# Substitution by substitution: a nanobody against an M15B peptidase domain

The target is a peptidase M15B domain-containing protein from Pseudomonadota, possibly just one domain of it: MSDYIARITSLHAALGIPTDHTQLKALPPCQEATLLVPLGLDAFGRDQFAEPATADAWRTMQAAALAEGVVLQLASAFRSVDYQVGLIQRKLAQGQTIDAILQVSAAPGHSEHHTGRALDITTPNSEALEESFENTAAFTWLVQHAQQFGFQLSYPRNNPTGIVYEPWHWCYTPTATTTL

The starting binder is a nanobody (VHH): QVQLVETGGGLVQPGGSLRLSCTASGFPYWFYDLRWVRQAPGKGLEWLSGIHVESGIITYADSVKGRFTISRDNAKNTLYLQMNSLQPDDTAVYFCAARAPPSLLPGGQRHGKVYWGQGTQVTVSS

Co-folded model of the target and the binder:
Amino acid sequence: MSDYIARITSLHAALGIPTDHTQLKALPPCQEATLLVPLGLDAFGRDQFAEPATADAWRTMQAAALAEGVVLQLASAFRSVDYQVGLIQRKLAQGQTIDAILQVSAAPGHSEHHTGRALDITTPNSEALEESFENTAAFTWLVQHAQQFGFQLSYPRNNPTGIVYEPWHWCYTPTATTTL
Amino acid sequence: QVQLVETGGGLVQPGGSLRLSCTASGFPYWFYDLRWVRQAPGKGLEWLSGIHVESGIITYADSVKGRFTISRDNAKNTLYLQMNSLQPDDTAVYFCAARAPPSLLPGGQRHGKVYWGQGTQVTVSS
Repeated sequence: MSDYIARITSLHAALGIPTDHTQLKALPPCQEATLLVPLGLDAFGRDQFAEPATADAWRTMQAAALAEGVVLQLASAFRSVDYQVGLIQRKLAQGQTIDAILQVSAAPGHSEHHTGRALDITTPNSEALEESFENTAAFTWLVQHAQQFGFQLSYPRNNPTGIVYEPWHWCYTPTATTTL
Repeated sequence: QVQLVETGGGLVQPGGSLRLSCTASGFPYWFYDLRWVRQAPGKGLEWLSGIHVESGIITYADSVKGRFTISRDNAKNTLYLQMNSLQPDDTAVYFCAARAPPSLLPGGQRHGKVYWGQGTQVTVSS
């Protein structure tokens, strides 16, 4: 049993998340990144960070989209486990139930954002983190092209994890590349 | 009611030091993206330093790196800026600012407001 798994299990207990909660079965643990590099400013003027291979892939994808007149921006990237604990604690303090919180938020240690490989993507003149992102040229471009840069849409409609549809959430899932 | 109040400004000689404080009330500011900015006479706003709340990573503008240190005391809801080796061109009004990241927003994905303090004057003069 890894120290990381023991840590996140203890945090779940402290937050009142049952060990048999359906989300914990549906979402695997995501190892927290230990090496991060800056991505530059996001759409809100905030610095964002990702693991190095993801940062390189993002920059390449962003440039390819721009060459076709499509602007990709970040709304979010890396999130620590401790930040996720705080987010849930605040929602609990506001009177939300654990079940309601976990419909739209990953339990600590189960967010792909912990890996430094998950990006929340937006575009000018679109509300960040809204389903309406699917109606943008940016989303259309990502559906056609993101896979060639190693990015996949993690939570499509009717995904088996139970997370709501998130057209903005793309995760770098590299495979070995063979150059011919 | 959300408030940010800067203190610790004043007159200092070149080469001197000051420590600025920014005390938050009306919210638990440690869940907010926190930053220091300044405005010199006749100039625009210059970002100096920030704490990225999601990661805890601290960043600095090149103009202050090595001389200024940002820190926070969550128990006191206070953000600090330690300023060393001050020069006349550091003369400015210094502001703190806070903004909820999109992931913190309750029940939805709306933008949080940017909260600004009133500013504190720092004057570096011989």

The site on the target combines strand residues G45 to F49 and A75, helical residues Y83, G86, L87, Q89 and R90, and loop residues L36, F44, F78 to S80 and E127 to E130. It offers a mix of aromatic, aliphatic and charged side chains.

All structures and binding effects described here are computed, not measured. Numbering runs sequentially along each chain and follows no antibody scheme. Each round changes the best design so far in one of its binding loops, CDR1, CDR2 or CDR3. At the outset, the nanobody has no reliably modelled position on the target.

## Round 1: S103G

The binder's S103, in CDR3, has no contacts that can be assigned, and glycine removes its side chain altogether. The variant ranks lower than the start and is dropped. Its placement is also uncertain, so contacts cannot explain the result.

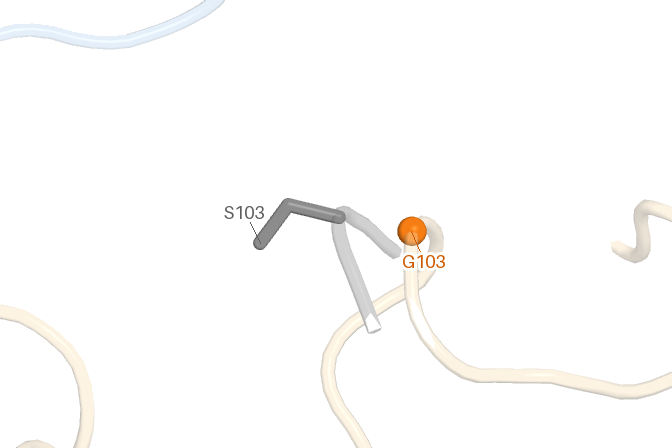
S103G, with the old binder laid onto the new pose, the old side chain in gray and the new residue in orange; target residues, blue in close-ups, are too distant to be drawn. Throughout, dashed lines are the polar contacts of just the one model drawn; the description keeps to bonds found in a majority of the models.

## Round 2: I57F

In CDR2, the binder's I57, also without dependable contacts, trades a branched hydrocarbon for an aromatic ring. This is predicted to impair binding, so isoleucine stays. The nanobody still has no settled position, leaving the cause open.

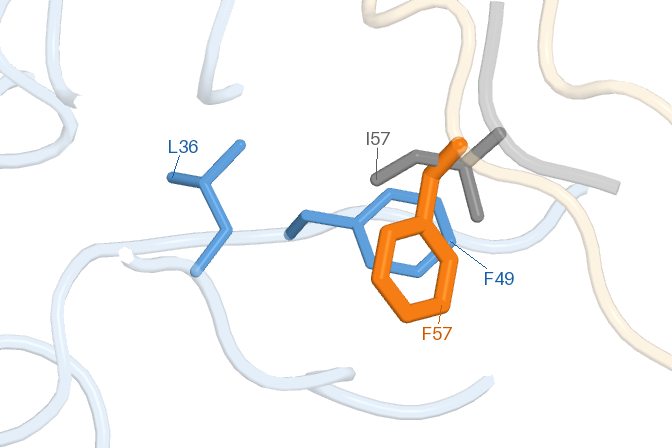
I57F, with target residues L36 and F49.

## Round 3: T59N

Asparagine replaces the binder's T59, a polar CDR2 residue whose partners are undetermined. The design ranks lower and is set aside. Neither version is placed well enough to show how an amide compares with a hydroxyl here.

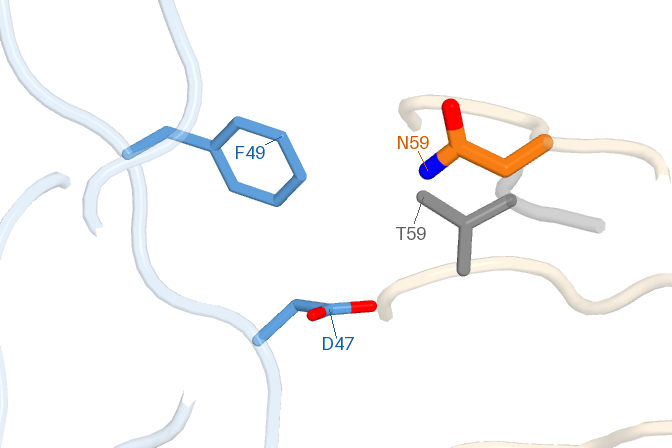
T59N, with target residues D47 and F49.

## Round 4: S103A

The binder's S103, still without known partners, now loses only its hydroxyl. The substitution is predicted to diminish binding, and serine remains. Since glycine and alanine both fall short, the hydroxyl may be useful, but no trustworthy pose shows how.

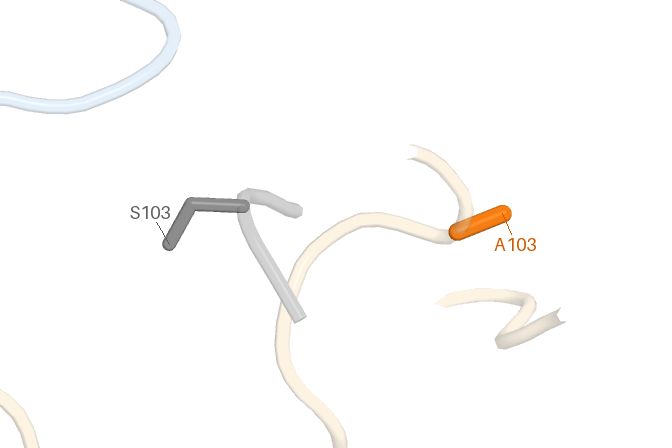
S103A, with the old binder laid onto the new pose and no target residue near enough to draw.

## Round 5: S55I

The small, polar S55 in the binder's CDR2, with no assignable contacts, becomes a larger, hydrophobic isoleucine. The variant ranks lower, leaving the start as the best design so far. Added bulk or the missing hydroxyl could be responsible, though the docking remains too uncertain to tell.

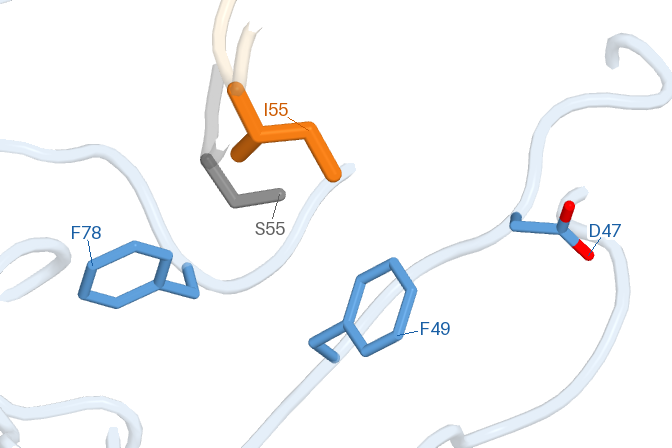
S55I, with target residues D47, F49 and F78.

## Round 6: G107P

The binder's G107 follows P106 in CDR3 and has no established contacts. Proline replaces this most flexible residue with the most constrained one. The design ranks far higher, and G107P is carried forward.

The nanobody now adopts a well-defined pose, with P107 resting against the target's E130. Proline's ring restricts backbone rotation, so it plausibly holds CDR3 in a shape that suits the site. That could matter more than the new contact itself.

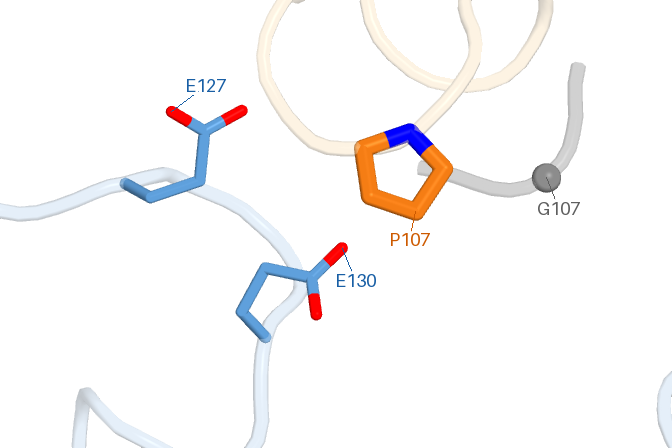
G107P, with the old binder laid onto the new pose, beside target residues E127 and E130.

## Round 7: S55W

In the best design so far, the binder's S55 lies against the target's F78. Tryptophan puts the largest side chain in its place. The modelled interface deteriorates sharply, and serine is retained.

The variant can no longer be placed reliably. Together with S55I, this suggests that the position suits a small or polar residue better than a bulky hydrophobic one, even beside an aromatic ring.

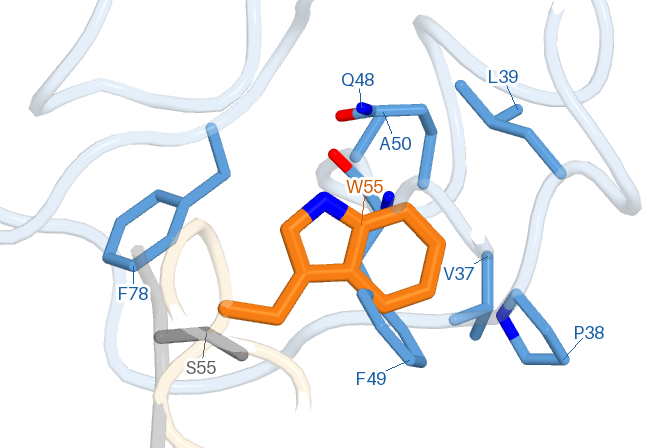
S55W, laid onto the earlier design's pose, with target residues including L39, Q48, F49 and F78.

## Round 8: P102Q

The binder's P102, in CDR3, sits against the target's F44 and R46. Here it becomes a flexible, polar glutamine. The change is predicted to impair binding severely and is discarded.

No dependable pose remains. Proline probably does double duty, stiffening the loop while offering a compact nonpolar surface to the ring of F44, and glutamine is poorly suited to either task.

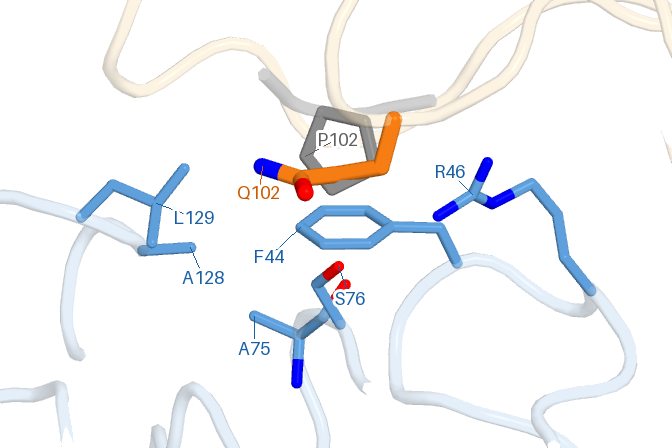
P102Q, with target residues including F44, R46, A75 and L129.

## Round 9: R110M

R110, in the binder's CDR3, forms a salt bridge with the target's E130 and a hydrogen bond to the backbone of A128. Methionine is also long but carries no charge. The variant ranks far lower, so arginine stays.

M110 lies against the target's F44 instead, and other contacts shift. The binder's H52 and S103 gain hydrogen bonds to the target's R46 and Y83, respectively. Meanwhile, the binder's P101 and P107 lose their packing against R46 and E130, and its G108 backbone loses a hydrogen bond to the target's E127. Arginine appears to tether CDR3 to this acidic loop in a way the new contacts cannot replace.

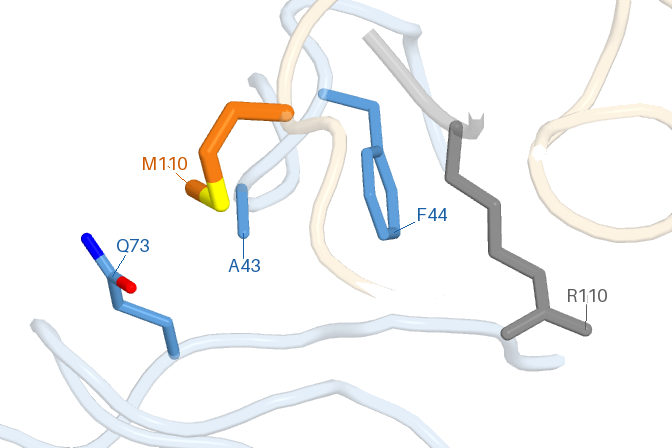
R110M, with the old binder laid onto the new pose, beside target residues A43, F44 and Q73.

## Round 10: E54V

The binder's E54, in CDR2, makes a salt bridge with the target's R46, nestles against R79 and Y83, and hydrogen-bonds through its backbone to S80. Valine is shorter, branched and neutral. The modelled interface deteriorates greatly, and the substitution is not kept.

The nanobody's position becomes uncertain again. Valine cannot pair with the charge of R46, and branching close to the main chain may also disturb the backbone bonding to S80. This round cannot separate those effects.

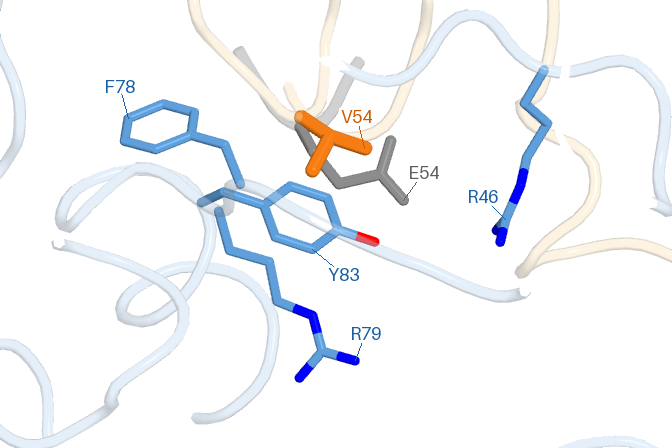
E54V, with target residues R46, F78, R79 and Y83.

## Round 11: W30R

In CDR1, the binder's W30 leans on G86 in the target's helix. Arginine exchanges its broad ring system for a flexible, charged chain. This is predicted to boost binding, and W30R joins G107P in the best design so far.

R30 only grazes the target's G86 and Q89, so direct contacts do not explain the gain. One possibility is that a water-friendly side chain suits this lightly engaged position better than tryptophan does.

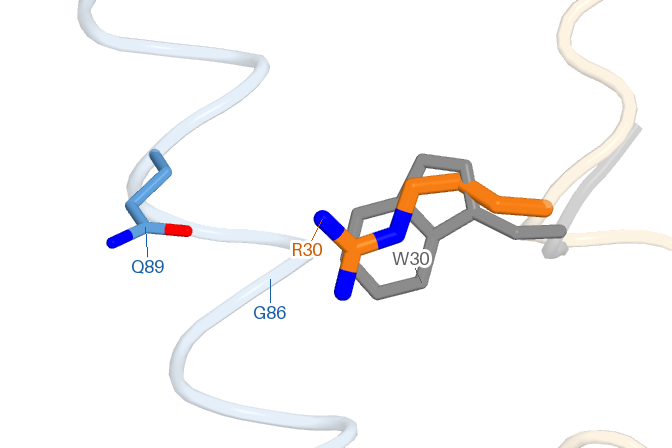
W30R, with target residues G86 and Q89.

## Round 12: H52N

The binder's H52, in CDR2, hydrogen-bonds to the backbone of the target's D47 and touches F49. Asparagine offers similar polar groups without the ring. The ranking is essentially unchanged, and the best design so far keeps histidine.

N52 preserves the hydrogen bond but loses F49. The binder's T59 now meets the target's D47 and F49, while its E54 gains a salt bridge to R79 and gives up a backbone hydrogen bond to S80. The binder's F31 also loses contact with the target's Y83 and L87. These gains and losses seem roughly to cancel.

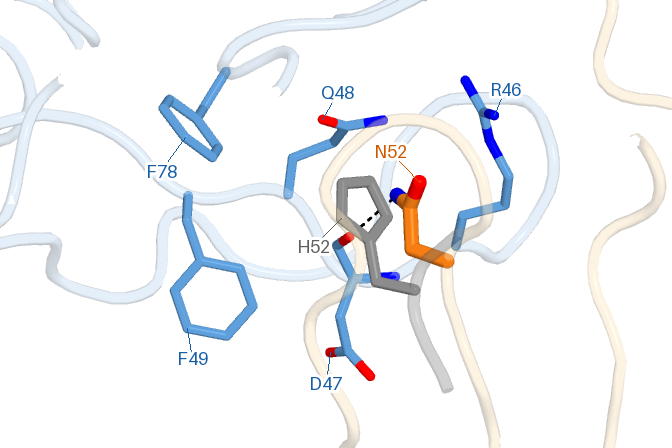
H52N, with target residues R46, D47, Q48, F49 and F78.

## Round 13: I57A

The binder's I57 now fits against the target's hydrophobic L36 and F49. Alanine trims it to a methyl group. The substitution is predicted to diminish binding greatly, so isoleucine is retained.

The variant has no convincing placement, probably because alanine is too short to cover this patch. Phenylalanine also ranks lower here, although on the uncertainly placed starting design, which hints that shape matters alongside hydrophobicity.

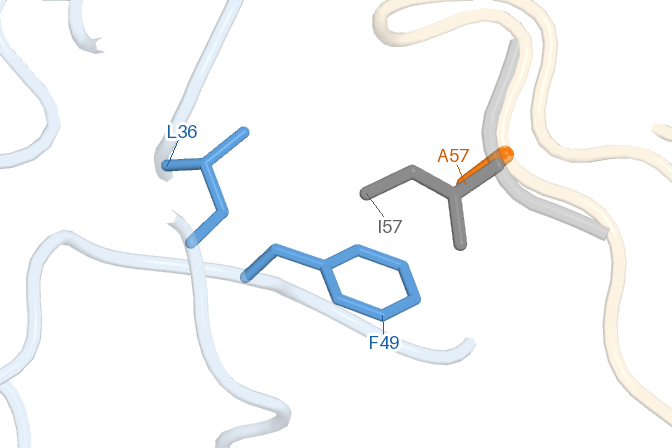
I57A, laid onto the earlier design's pose, with target residues L36 and F49.

## Round 14: R99Q

R99, in the binder's CDR3, rests on the target's F44 and hydrogen-bonds to its backbone. Glutamine is a shorter, neutral hydrogen-bond donor. The modelled interface improves, and R99Q is carried forward.

Q99 keeps the bond to the F44 backbone and now packs against the target's R46, while the binder's H111 loses its contact with F44. A likely explanation is that glutamine preserves the useful hydrogen bond without bringing another positive charge near R46.

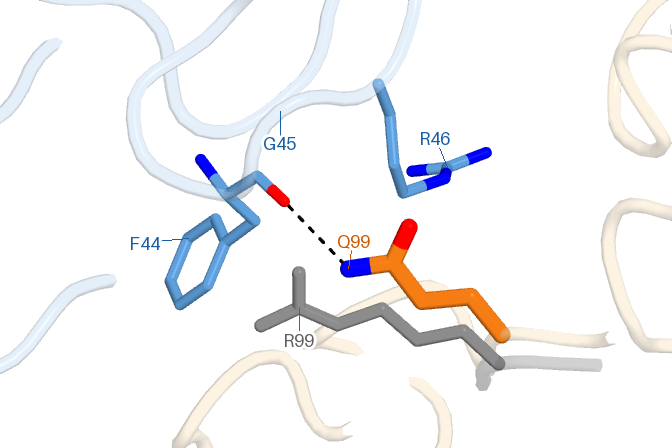
R99Q, with target residues F44, G45 and R46.

## Round 15: V53I

The binder's V53, in CDR2, touches the target's Y83, and isoleucine extends it by one carbon. Predicted binding stays about the same, so valine remains. I53 meets the same tyrosine, suggesting that the extra carbon is tolerated but adds little.

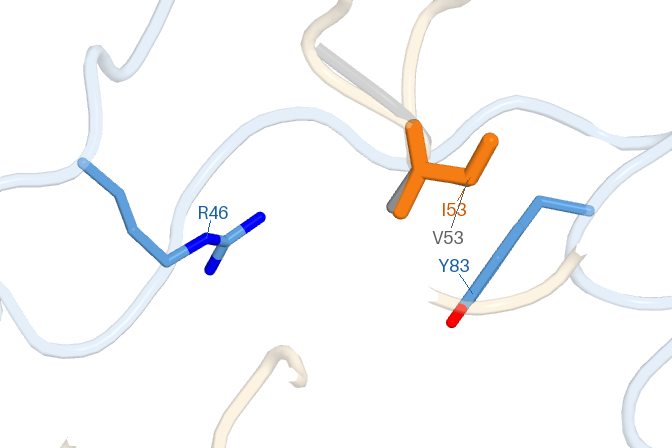
V53I, with target residues R46 and Y83.

## The resulting design: W30R, R99Q and G107P

The best design overall ranks far higher than the start and has a confidently modelled interface. Its sequence is: QVQLVETGGGLVQPGGSLRLSCTASGFPYRFYDLRWVRQAPGKGLEWLSGIHVESGIITYADSVKGRFTISRDNAKNTLYLQMNSLQPDDTAVYFCAAQAPPSLLPPGQRHGKVYWGQGTQVTVSS

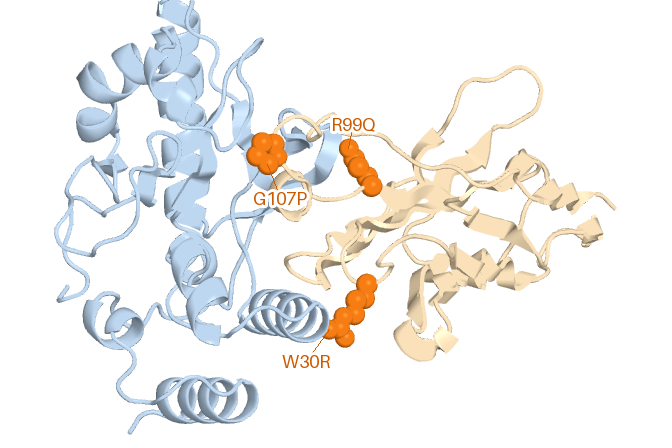
The whole final complex, with the target in pale blue, the binder in pale orange and the side chains that differ from the start as orange spheres.

## What this target wants from a binder

The predictions favor charges that complement the site. The target's R46 pairs with the binder's acidic D33 and E54, and neutral glutamine does better than arginine at nearby position 99. The target's loop around E130 calls for the opposite charge, supplied by the binder's R110. Prolines at binder positions 102 and 107 are also favored, probably because they shape CDR3 while touching the target's F44 and E130.

In CDR2, the models favor isoleucine at 57 against the target's L36 and F49, a small serine at 55 beside F78, and valine or isoleucine at 53 on Y83. Histidine or asparagine at 52 can bond to the target's D47 backbone. In CDR1, P28 and F31 lie along the target's helix, though they, like D33, are untested by substitution. Arginine is preferred to tryptophan at 30.

The changes to avoid, according to the predictions, are hydrophobic replacements for the binder's charged E54 and R110, extra bulk at 55, a shortened side chain at 57 and the loss of proline at 102 or 107. I57F, T59N, S103G and S103A are also disfavored, but that evidence comes only from designs with no reliable pose.